Among the helix and strand residues of this site, a single glutamate stands out. It is the only acidic side chain in a surface otherwise made of isoleucines, other apolar residues and a number of lysines and arginines. The target was an RNase H type-1 domain-containing protein from the Bacillus cereus group, and the binder was a 63-residue minibinder. The structures and the binding outcomes reported here were all computed; none was measured.

The target sequence was: MFRYSIREIMIRKIKNMYICHCDASYNESEKTGSMGLVVFDRDNQVCLKQSKKLGQNIVTSLHAELLALNESLLVLKSMNMKDVLVNIDQRGIVNKINESKYLKSKHKEVYKPIMDEITYNLQSLEAELAWVHRNKNKIADKLSR

The starting design was: SEERFWRIMRRLLPPDEYELARRQPRVADQVWRYFARTLRRELRSGEFDNEFDTAELMRELDA

Here is the predicted structure of the unmutated complex.
């Protein structure tokens, strides 16, 4: 049976990785939000940009961030994209998702099902979720406004 | 630690591919963890136990 060497596996991962950035904007008075999504291919070229409305009845900025992240994952799934590193500038979400924990909040019943869906979609994509500083998320931020 | 991860990768990759991996400029401080997670998964698989002391490599990666 043919098997890849560890060198080949690591090289494939490095060469074929897509880098995704996503962000949300939130209008508290209107309870609406928008998302921004940008994806870079292995050559550092933008292969996807998207702006999208997140709908209504959004109760916090964190709620908007979770919706934006999940919607971004659904877009990536619709494109059959694999080997994706997904970056957001909200450290709390990243830490809780990666630790298989939930955000502690009076809004936990709103957050929990979205976080479960995010976890499922990350696994389906074989994707990883990471934190980036806000100054490295400016394209996604602009797209979300 | 990130330093230990890249030491292991220098042993595993040809120099040109090592330099390419080190120079992934669009990724944040956590990219090495993403690759380290992949490396750990493969070392745990048992498929490379005859080629490497995989337990030693995993201990080095975790230190």
């Amino acid at each position: 049976m043919f098997r890849y060497s560890i060198r080949e596996i690591m090289i494939r991962k490095i060469k074929n990785m897509y880098i995704c950035h996503c962000d949300a904007s939130y209008n508290e008075s209107e309870k609406t939000g928008s998302m921004g999504l940008v994806v870079f291919d292995r050559d550092n070229q933008v292969c996807l940009k998207q702006s999208k409305k997140l709908g209504q009845n959004i109760v916090t900025s964190l709620h908007a961030e979770l919706l934006a992240l999940n919607e971004s994952l659904l877009v990536l799934k619709s494109m059959n994209m694999k080997d994706v590193l997904v970056n957001i500038d909200q450290r709390g979400i990243v830490n809780k998702i990666n630790e298989s924990k939930y955000l502690k909040s009076k809004h936990k019943e709103v957050y929990k099902p979205i976080m479960d869906e995010i976890t499922y979609n990350l696994q389906s994509l074989e994707a990883e979720l990471a934190w980036v500083h806000r100054n490295k998320n400016k394209i996604a931020d602009k797209l979300s406004r | 630690s990130e330093e230990r991860f890249w030491r292991i990768m220098r042993r595993l990759l040809p120099p040109d591919e090592y330099e390419l991996a080190r120079r992934q400029p669009r990724v944040a401080d956590q990219v090495w963890r993403y690759f380290a997670r992949t490396l750990r998964r493969e070392l745990r698989s048992g498929e490379f136990d005859n080629e490497f002391d995989t337990a030693e490599l995993m201990r080095e990666l975790d230190a």

The glutamate is the target's E128. In the starting model it was held by binder residues R37, through a salt bridge, and Y34, both on the binder's third helix. The target's first helix supplied I6, R7, I9, M10, I11, K13, I14 and K15, which were met by all three binder helices. The binder's second helix also reached the target strand residue I19 and the loop residues M17 and D41, while its C-terminal loop lay near R3, S5 and I6. The starting design served as the first working design, and each trial was compared with the working design of its time.

The first trial combined Q30S + F35L, both on the binder's third helix. Q30 had made only slight contact with the target's A130 and W131, whereas F35 had lain against K13, I14 and M17. For the double variant, we would expect binding to be stronger than the working design's, and it became the new working design. In the model, S30 hydrogen-bonded to N87, and L35 contacted M10, K13 and I14. A likely reason is that the smaller leucine remained apolar enough for this surface, although the two substitutions were not separated.

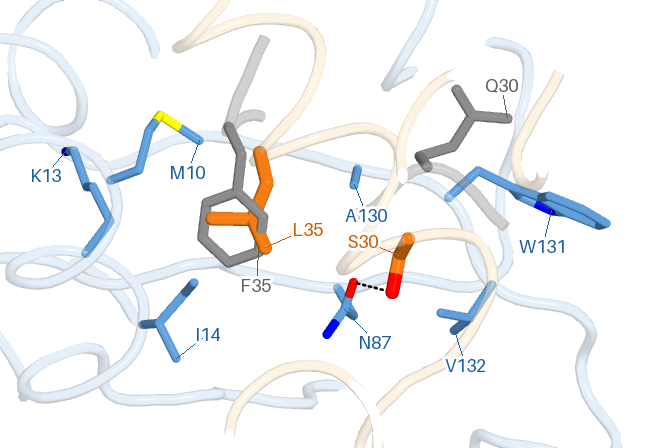
Close-up of Q30S and F35L, with the old side chains in gray, the new ones in orange and the target's M10, K13, I14, N87, A130, W131 and V132 in blue. Only one of the repeated predictions is pictured each time, with dashes for its possible hydrogen bonds; the discussion ignores those that don't recur across predictions.

The second trial was Q24R, on the second helix, where Q24 had made only marginal contact with the target's R42. Scored computationally, the variant received a verdict of strongly beneficial, and R24 was carried forward. The new side chain hydrogen-bonded to the backbone of I14, M17 and D41 and to N44, and it also lay against R42. The gain probably reflects the greater length and hydrogen-bonding capacity of arginine, which apparently outweighed the nearness of another positive charge.

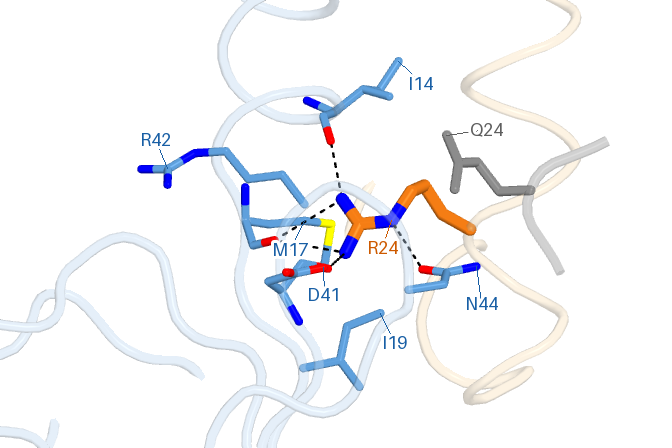
Close-up of Q24R with the target's I14, M17, I19, D41, R42 and N44.

The third trial joined E17I + A21L on the second helix. E17 had formed a salt bridge with the target's K15 and touched I11, while A21 had sat against I14. When assessed, the double variant was predicted to underperform the working design, which was therefore retained. I17 contacted I11, I14 and K15, and L21 still met I14, so apolar contact was not lacking. The loss of the charge pairing with K15 may have contributed, but the pair cannot be resolved into separate effects.

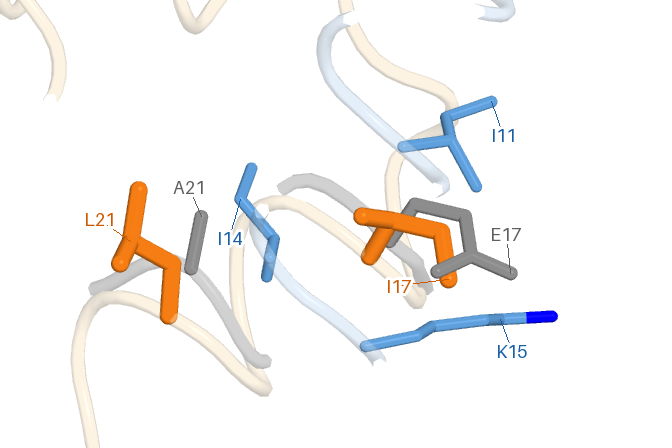
Close-up of E17I and A21L with the target's I11, I14 and K15.

The fourth trial was L20Y, also on the second helix, at a position where leucine had only grazed the target's K15. In terms of predicted binding, it was neither a gain nor a loss relative to the working design, and it was not adopted. Y20 lay against I14 and K15 and hydrogen-bonded to the backbone of R42. These added contacts did not translate into a computed improvement, and the model does not show why.

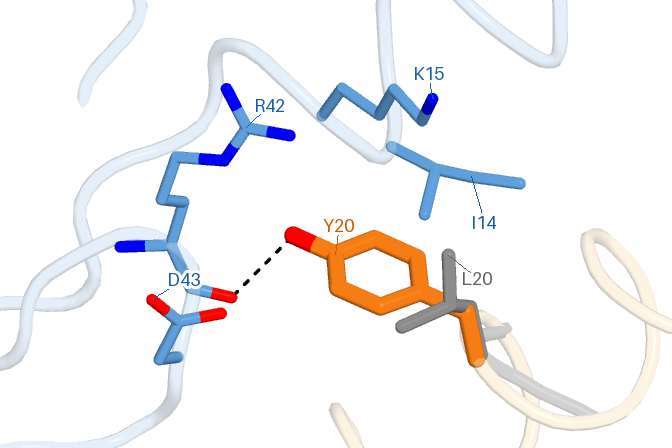
Close-up of L20Y with the target's I14, K15, R42 and D43.

The fifth trial paired V27D, at the end of the second helix, with E47L in the C-terminal loop. V27 had rested against the target's I19, F40 and N44, and E47 had formed a salt bridge with R3. Introduced together, V27D + E47L were predicted to weaken binding to the target severely, and the working design stood. D27 hydrogen-bonded to H21 and touched V132, while L47 kept contact with R3 but lost the salt bridge. Placing a charged side chain where valine had met apolar residues is a plausible cause, though E47L may have shared in the loss.

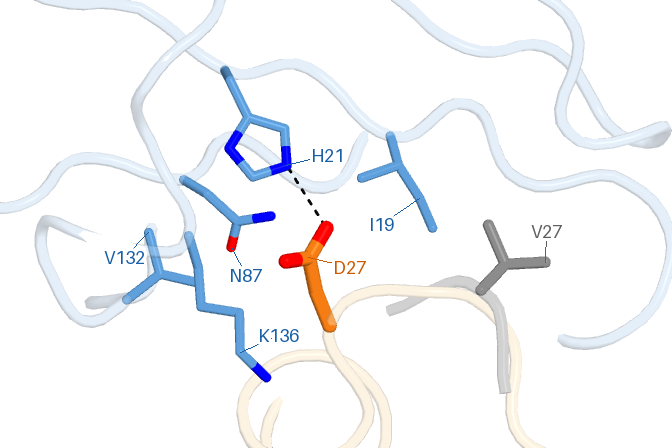
Close-up of V27D, with the old binder laid onto the new pose and the target's I19, H21, N87, V132 and K136 drawn.

The sixth trial was E51W, in the C-terminal loop, where E51 had formed a salt bridge with the target's R7. For this variant, we would expect binding to be far weaker than the working design's, so E51 was kept. W51 settled into no lasting contact with the target. Because this was a single substitution, the predicted loss belongs to it, and it probably stems from the removal of a negative charge that had faced a basic residue.

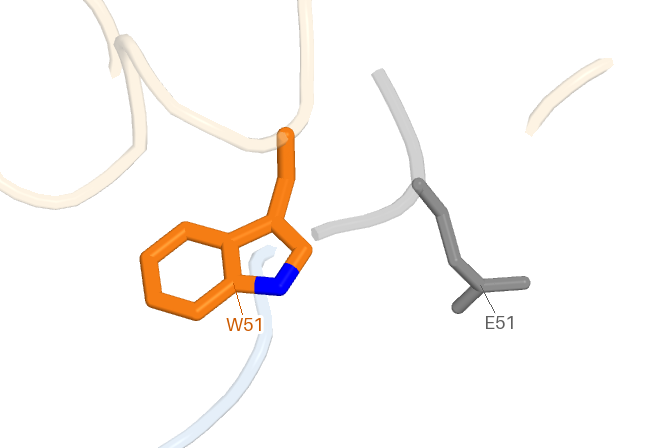
Close-up of E51W, with the old binder laid onto the new pose and no target residue near enough to be drawn.

The seventh trial combined A21Y on the second helix with T38Q + L39Y on the third. A21 had touched the target's I14, T38 had lain against M10 and K13, and L39 had met M10. Scored by the same computation, the triple variant drew a verdict of strongly detrimental, and the working design was unchanged. The predicted pose shifted: Y21 contacted M10 and I14, Q38 lost steady contact, and Y39 moved to I6. The bulk of two added tyrosines may have forced the shift, but no one substitution can be blamed.

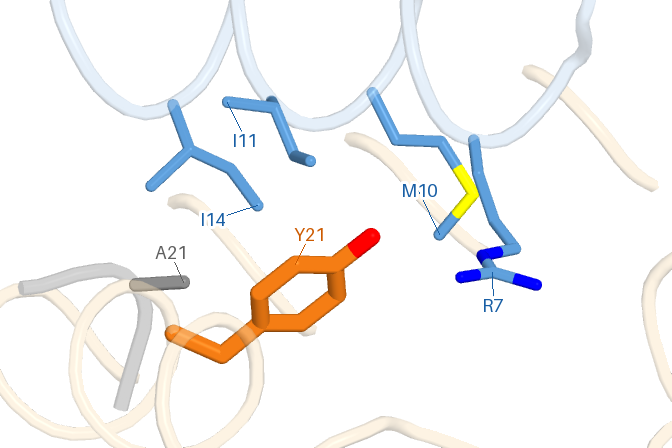
Close-up of A21Y with the target's R7, M10, I11 and I14.

The eighth trial joined L20R, on the second helix, with D29Q, at the start of the third. L20 had only grazed the target's K15, and D29 had made similarly slight contact with V132. When assessed, the binder was predicted to underperform the working design by a wide margin, and neither substitution was kept. R20 came close to R42, a residue of like charge, while Q29 made only glancing contacts with W131, V132, H133 and K136. Repulsion at R42 is a likely contributor, although the effect of D29Q was not isolated.

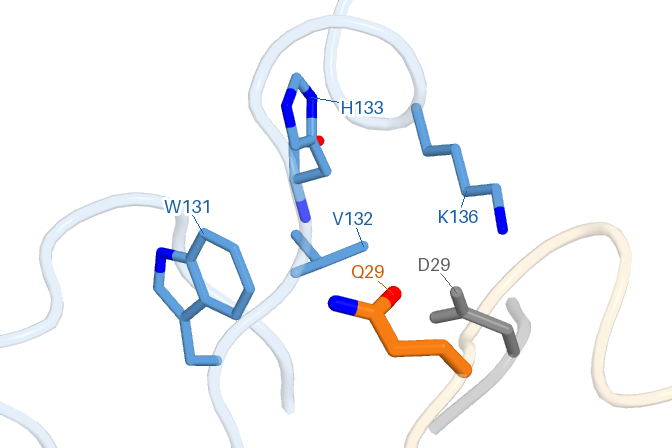
Close-up of D29Q with the target's W131, V132, H133 and K136.

The ninth trial combined L43Y, near the end of the third helix, with E51D in the following loop. L43 had lightly touched the target's I6, and E51 had paired with R7. In terms of binding, the double variant was predicted to be a large step backward from the working design, which was retained. The pose shifted, and neither Y43 nor D51 held a steady contact. Aspartate keeps the negative charge but is shorter than glutamate, which may explain the lost pairing; the contribution of L43Y remains unknown.

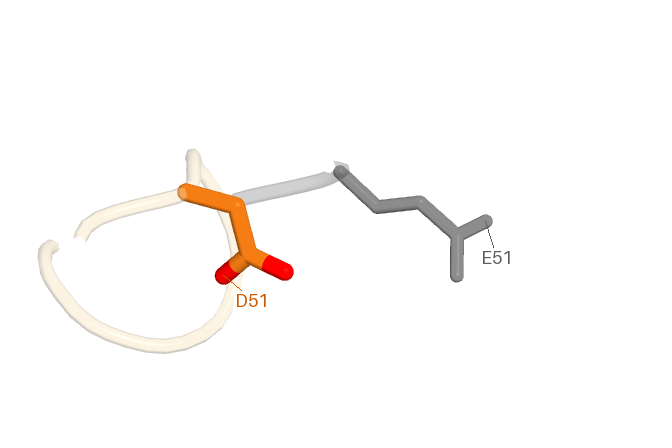
Close-up of E51D, with the old binder laid onto the new pose and no target residue near enough to be drawn.

The tenth trial brought together R24F + V27R on the second helix and E42L on the third. R24 had hydrogen-bonded to N44 and to the backbone of I14, M17 and D41, V27 had lain against I19, F40 and N44, and E42 had touched I9. Taken together, the three substitutions were predicted to weaken binding to the target severely, and none was carried forward. F24 contacted I14, M17, I19 and R42, R27 reached H21, F40 and N44, and L42 met I6 and I9. Phenylalanine's side chain cannot replace the hydrogen bonds of R24, which is one probable source of the loss.

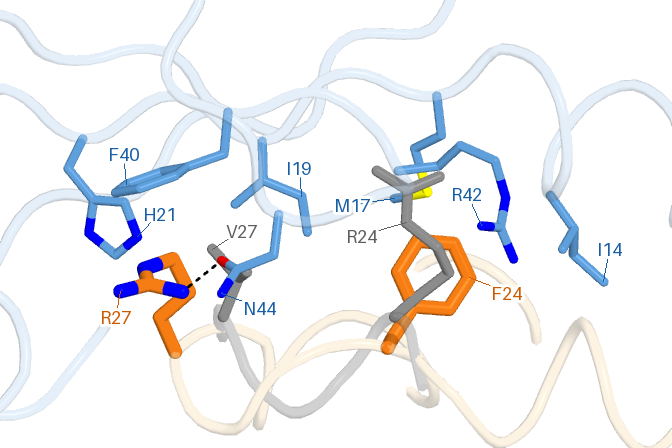
Close-up of R24F and V27R with the target's I14, M17, I19, H21, F40, R42 and N44.

The eleventh trial combined R33S on the third helix with E47K + E51Q in the C-terminal loop. R33 had made slight contact with the target's W131, while E47 and E51 had formed salt bridges with R3 and R7 respectively. For this variant, we would expect binding to be far weaker than the working design's, and the working design was kept. S33 had no steady contact, K47 lay against Y4, and Q51 only brushed R3 and Y4. The removal of two negative charges from a basic patch is the likeliest explanation, with the share due to each substitution unresolved.

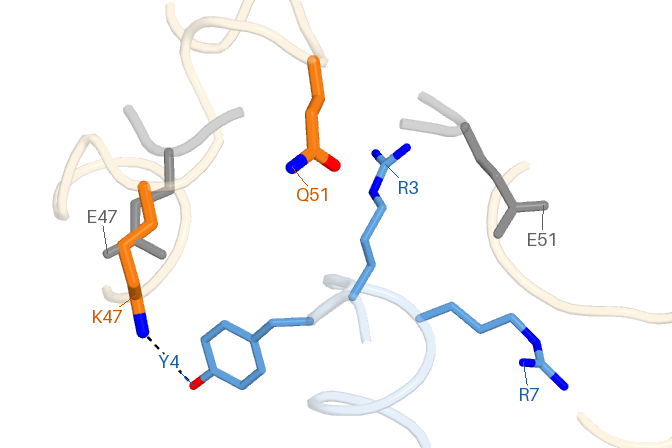
Close-up of E47K and E51Q with the target's R3, Y4 and R7.

The twelfth trial joined E17R on the second helix with D29I + T38I on the third. E17 had paired with the target's K15 and touched I11, D29 had made slight contact with V132, and T38 had lain against M10 and K13. Scored as a set, the substitutions received a predicted verdict of strongly detrimental, and the working design stood. R17 retained contact with I11 but lost the salt bridge, neither new isoleucine held the target, and the pose shifted. Reversing the charge at position 17 beside a basic surface probably contributed.

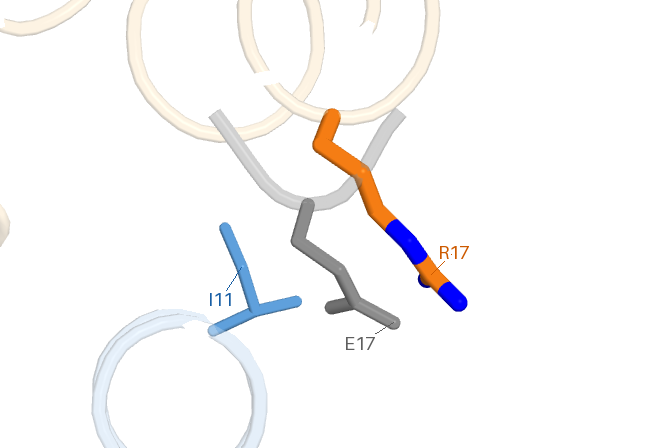
Close-up of E17R, with the old binder laid onto the new pose and the target's I11 drawn.

The thirteenth trial returned to L20Y and added Y34S on the third helix. L20 had only grazed the target's K15, whereas Y34 had hydrogen-bonded to K13 and lain against K13, M17, L85 and E128. When assessed, the binder was predicted to outperform the working design, and both substitutions were carried forward. Y20 again met I14, K15 and the backbone of R42, while S34 hydrogen-bonded to K13 and E128 and touched L85. Since L20Y alone had been predicted neutral in the same background, the gain points to Y34S, at least alongside Y20; a small polar side chain seems to suit these charged neighbors.

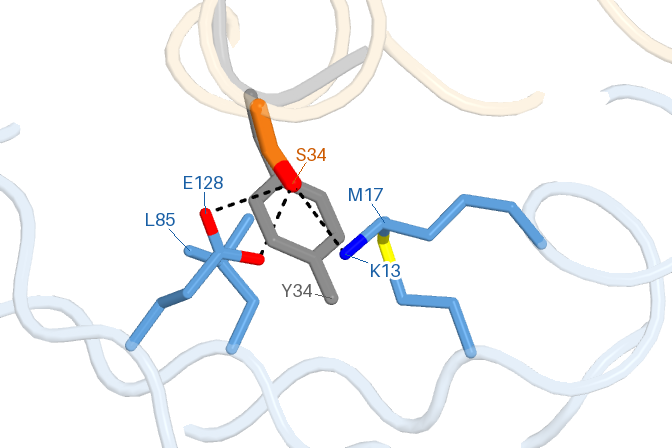
Close-up of Y34S with the target's K13, M17, L85 and E128.

The fourteenth trial paired V27P on the second helix with E42V on the third. V27 had lain against the target's I19, F40 and N44, with its backbone hydrogen-bonded to H21, and E42 had touched I9. In terms of binding, the double variant was predicted to be a large step backward from the working design, which was retained. P27 was left with only a faint contact to K136, while V42 met I6 and I9. The lost contacts of V27 are the probable cause, since V42 kept its hold on the target helix.

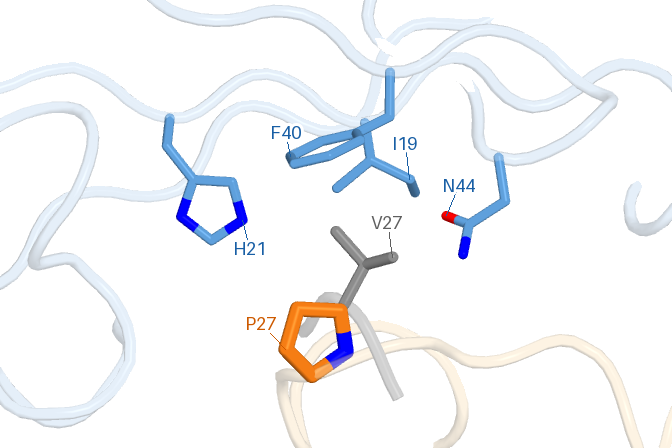
Close-up of V27P with the target's I19, H21, F40 and N44.

The fifteenth trial was L13H, in the loop between the first and second helices, where L13 had lain against the target's I11. Introduced into the binder, L13H was predicted to weaken binding to the target severely, and leucine was kept. The model could not place this variant on the target with confidence, so there were no new contacts to interpret. Histidine is more polar than leucine and may suit an isoleucine neighbor less well, but the model offers no direct evidence for this.

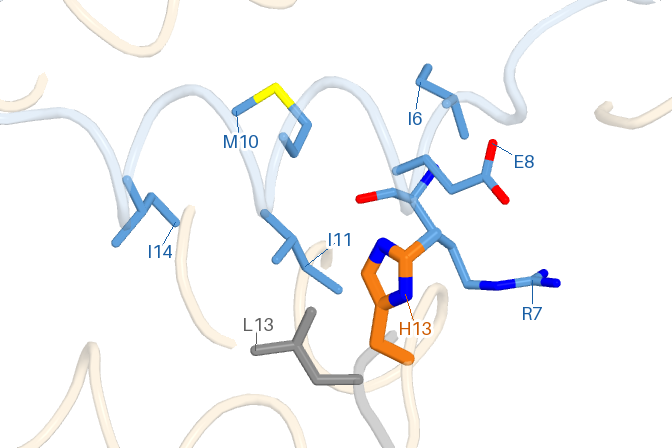
Close-up of L13H with the target's I6, R7, E8, M10, I11 and I14.

The sixteenth trial combined A21V + R24Q on the second helix. A21 had touched the target's I14, and R24 had hydrogen-bonded to N44 and to the backbone of I14, M17, D41 and R42. For this variant, we would expect binding to be weaker than the working design's, and neither substitution was adopted. V21 made only slight contact with I11 and I14, and Q24 kept contact with I14 but none of the hydrogen bonds. The shorter, uncharged glutamine probably could not do the work of arginine, although A21V was changed at the same time.

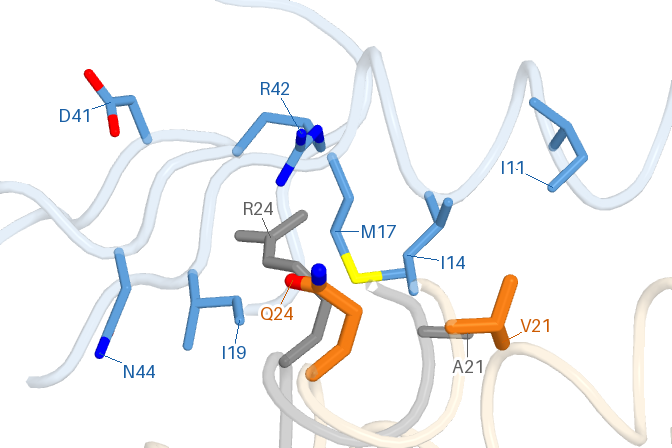
Close-up of A21V and R24Q with the target's I11, I14, M17, I19, D41, R42 and N44.

The seventeenth trial joined P14R, in the loop before the second helix, with T38F + E42V on the third. P14 had lain against the target's R7, T38 against M10, and E42 against I9. Scored together, the three substitutions received a predicted verdict of beneficial, and all were carried forward. R14 remained against R7 despite the like charge, F38 reached I9, M10 and K13, and V42 met I6. The larger aromatic and the apolar valine plausibly suit this isoleucine-rich helix, but the gain cannot be assigned to any one of the three.

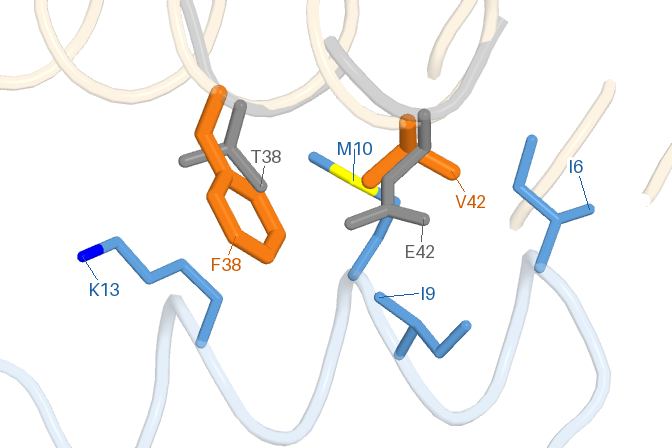
Close-up of T38F and E42V with the target's I6, I9, M10 and K13.

This last working design was the best of the series, and it was predicted to bind far better than the starting design. It differed from the start by P14R, L20Y, Q24R, Q30S, Y34S, F35L, T38F and E42V.

The best design was: SEERFWRIMRRLLRPDEYEYARRRPRVADSVWRSLARFLRRVLRSGEFDNEFDTAELMRELDA

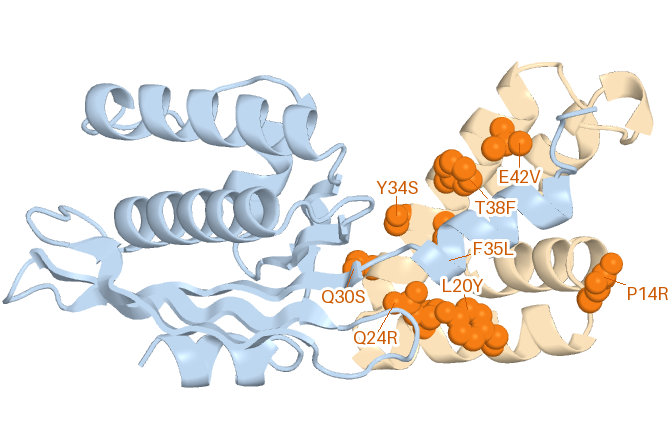
The whole final complex, with the target in pale blue, the binder in pale orange and the side chains that differ from the start shown as orange spheres.

Overall, the predictions favor a binder whose second helix carries a long, hydrogen-bonding side chain at position 24. Arginine there gave the clearest single gain, through N44 and the backbone around I14, M17, D41 and R42, and both variants that removed it fared worse, though in company. Position 27 appears to need a modest apolar residue against I19 and F40: aspartate, arginine and proline all accompanied large predicted losses. Alanine at position 21 was never bettered by leucine, tyrosine or valine, again only in combinations.

On the third helix, the predictions favor a small polar residue at position 34, near K13 and E128, and R37 kept its salt bridge with E128 in the final model. Leucine at 35, phenylalanine at 38 and valine at 42 accompanied gains against the apolar face of the target's first helix, but none was tested alone. Apolar character was not sufficient in itself, since isoleucine at 38 appeared in a variant that fared far worse.

Near the basic residues R3, R7 and K15, acidic side chains are favored. Replacing E51 with tryptophan was costly by itself, and changes at E17 and E47 occurred only in losing combinations. In the final model E17 paired with R7 and E51 with R3, so these glutamates may serve more than one basic partner. L13 also appears worth keeping, as histidine there was costly alone. The main things to avoid are charge or proline at position 27, loss of the acids facing the basic patch, and the assumption that added contact means better binding: tyrosine at position 20 gained contacts without any predicted benefit of its own.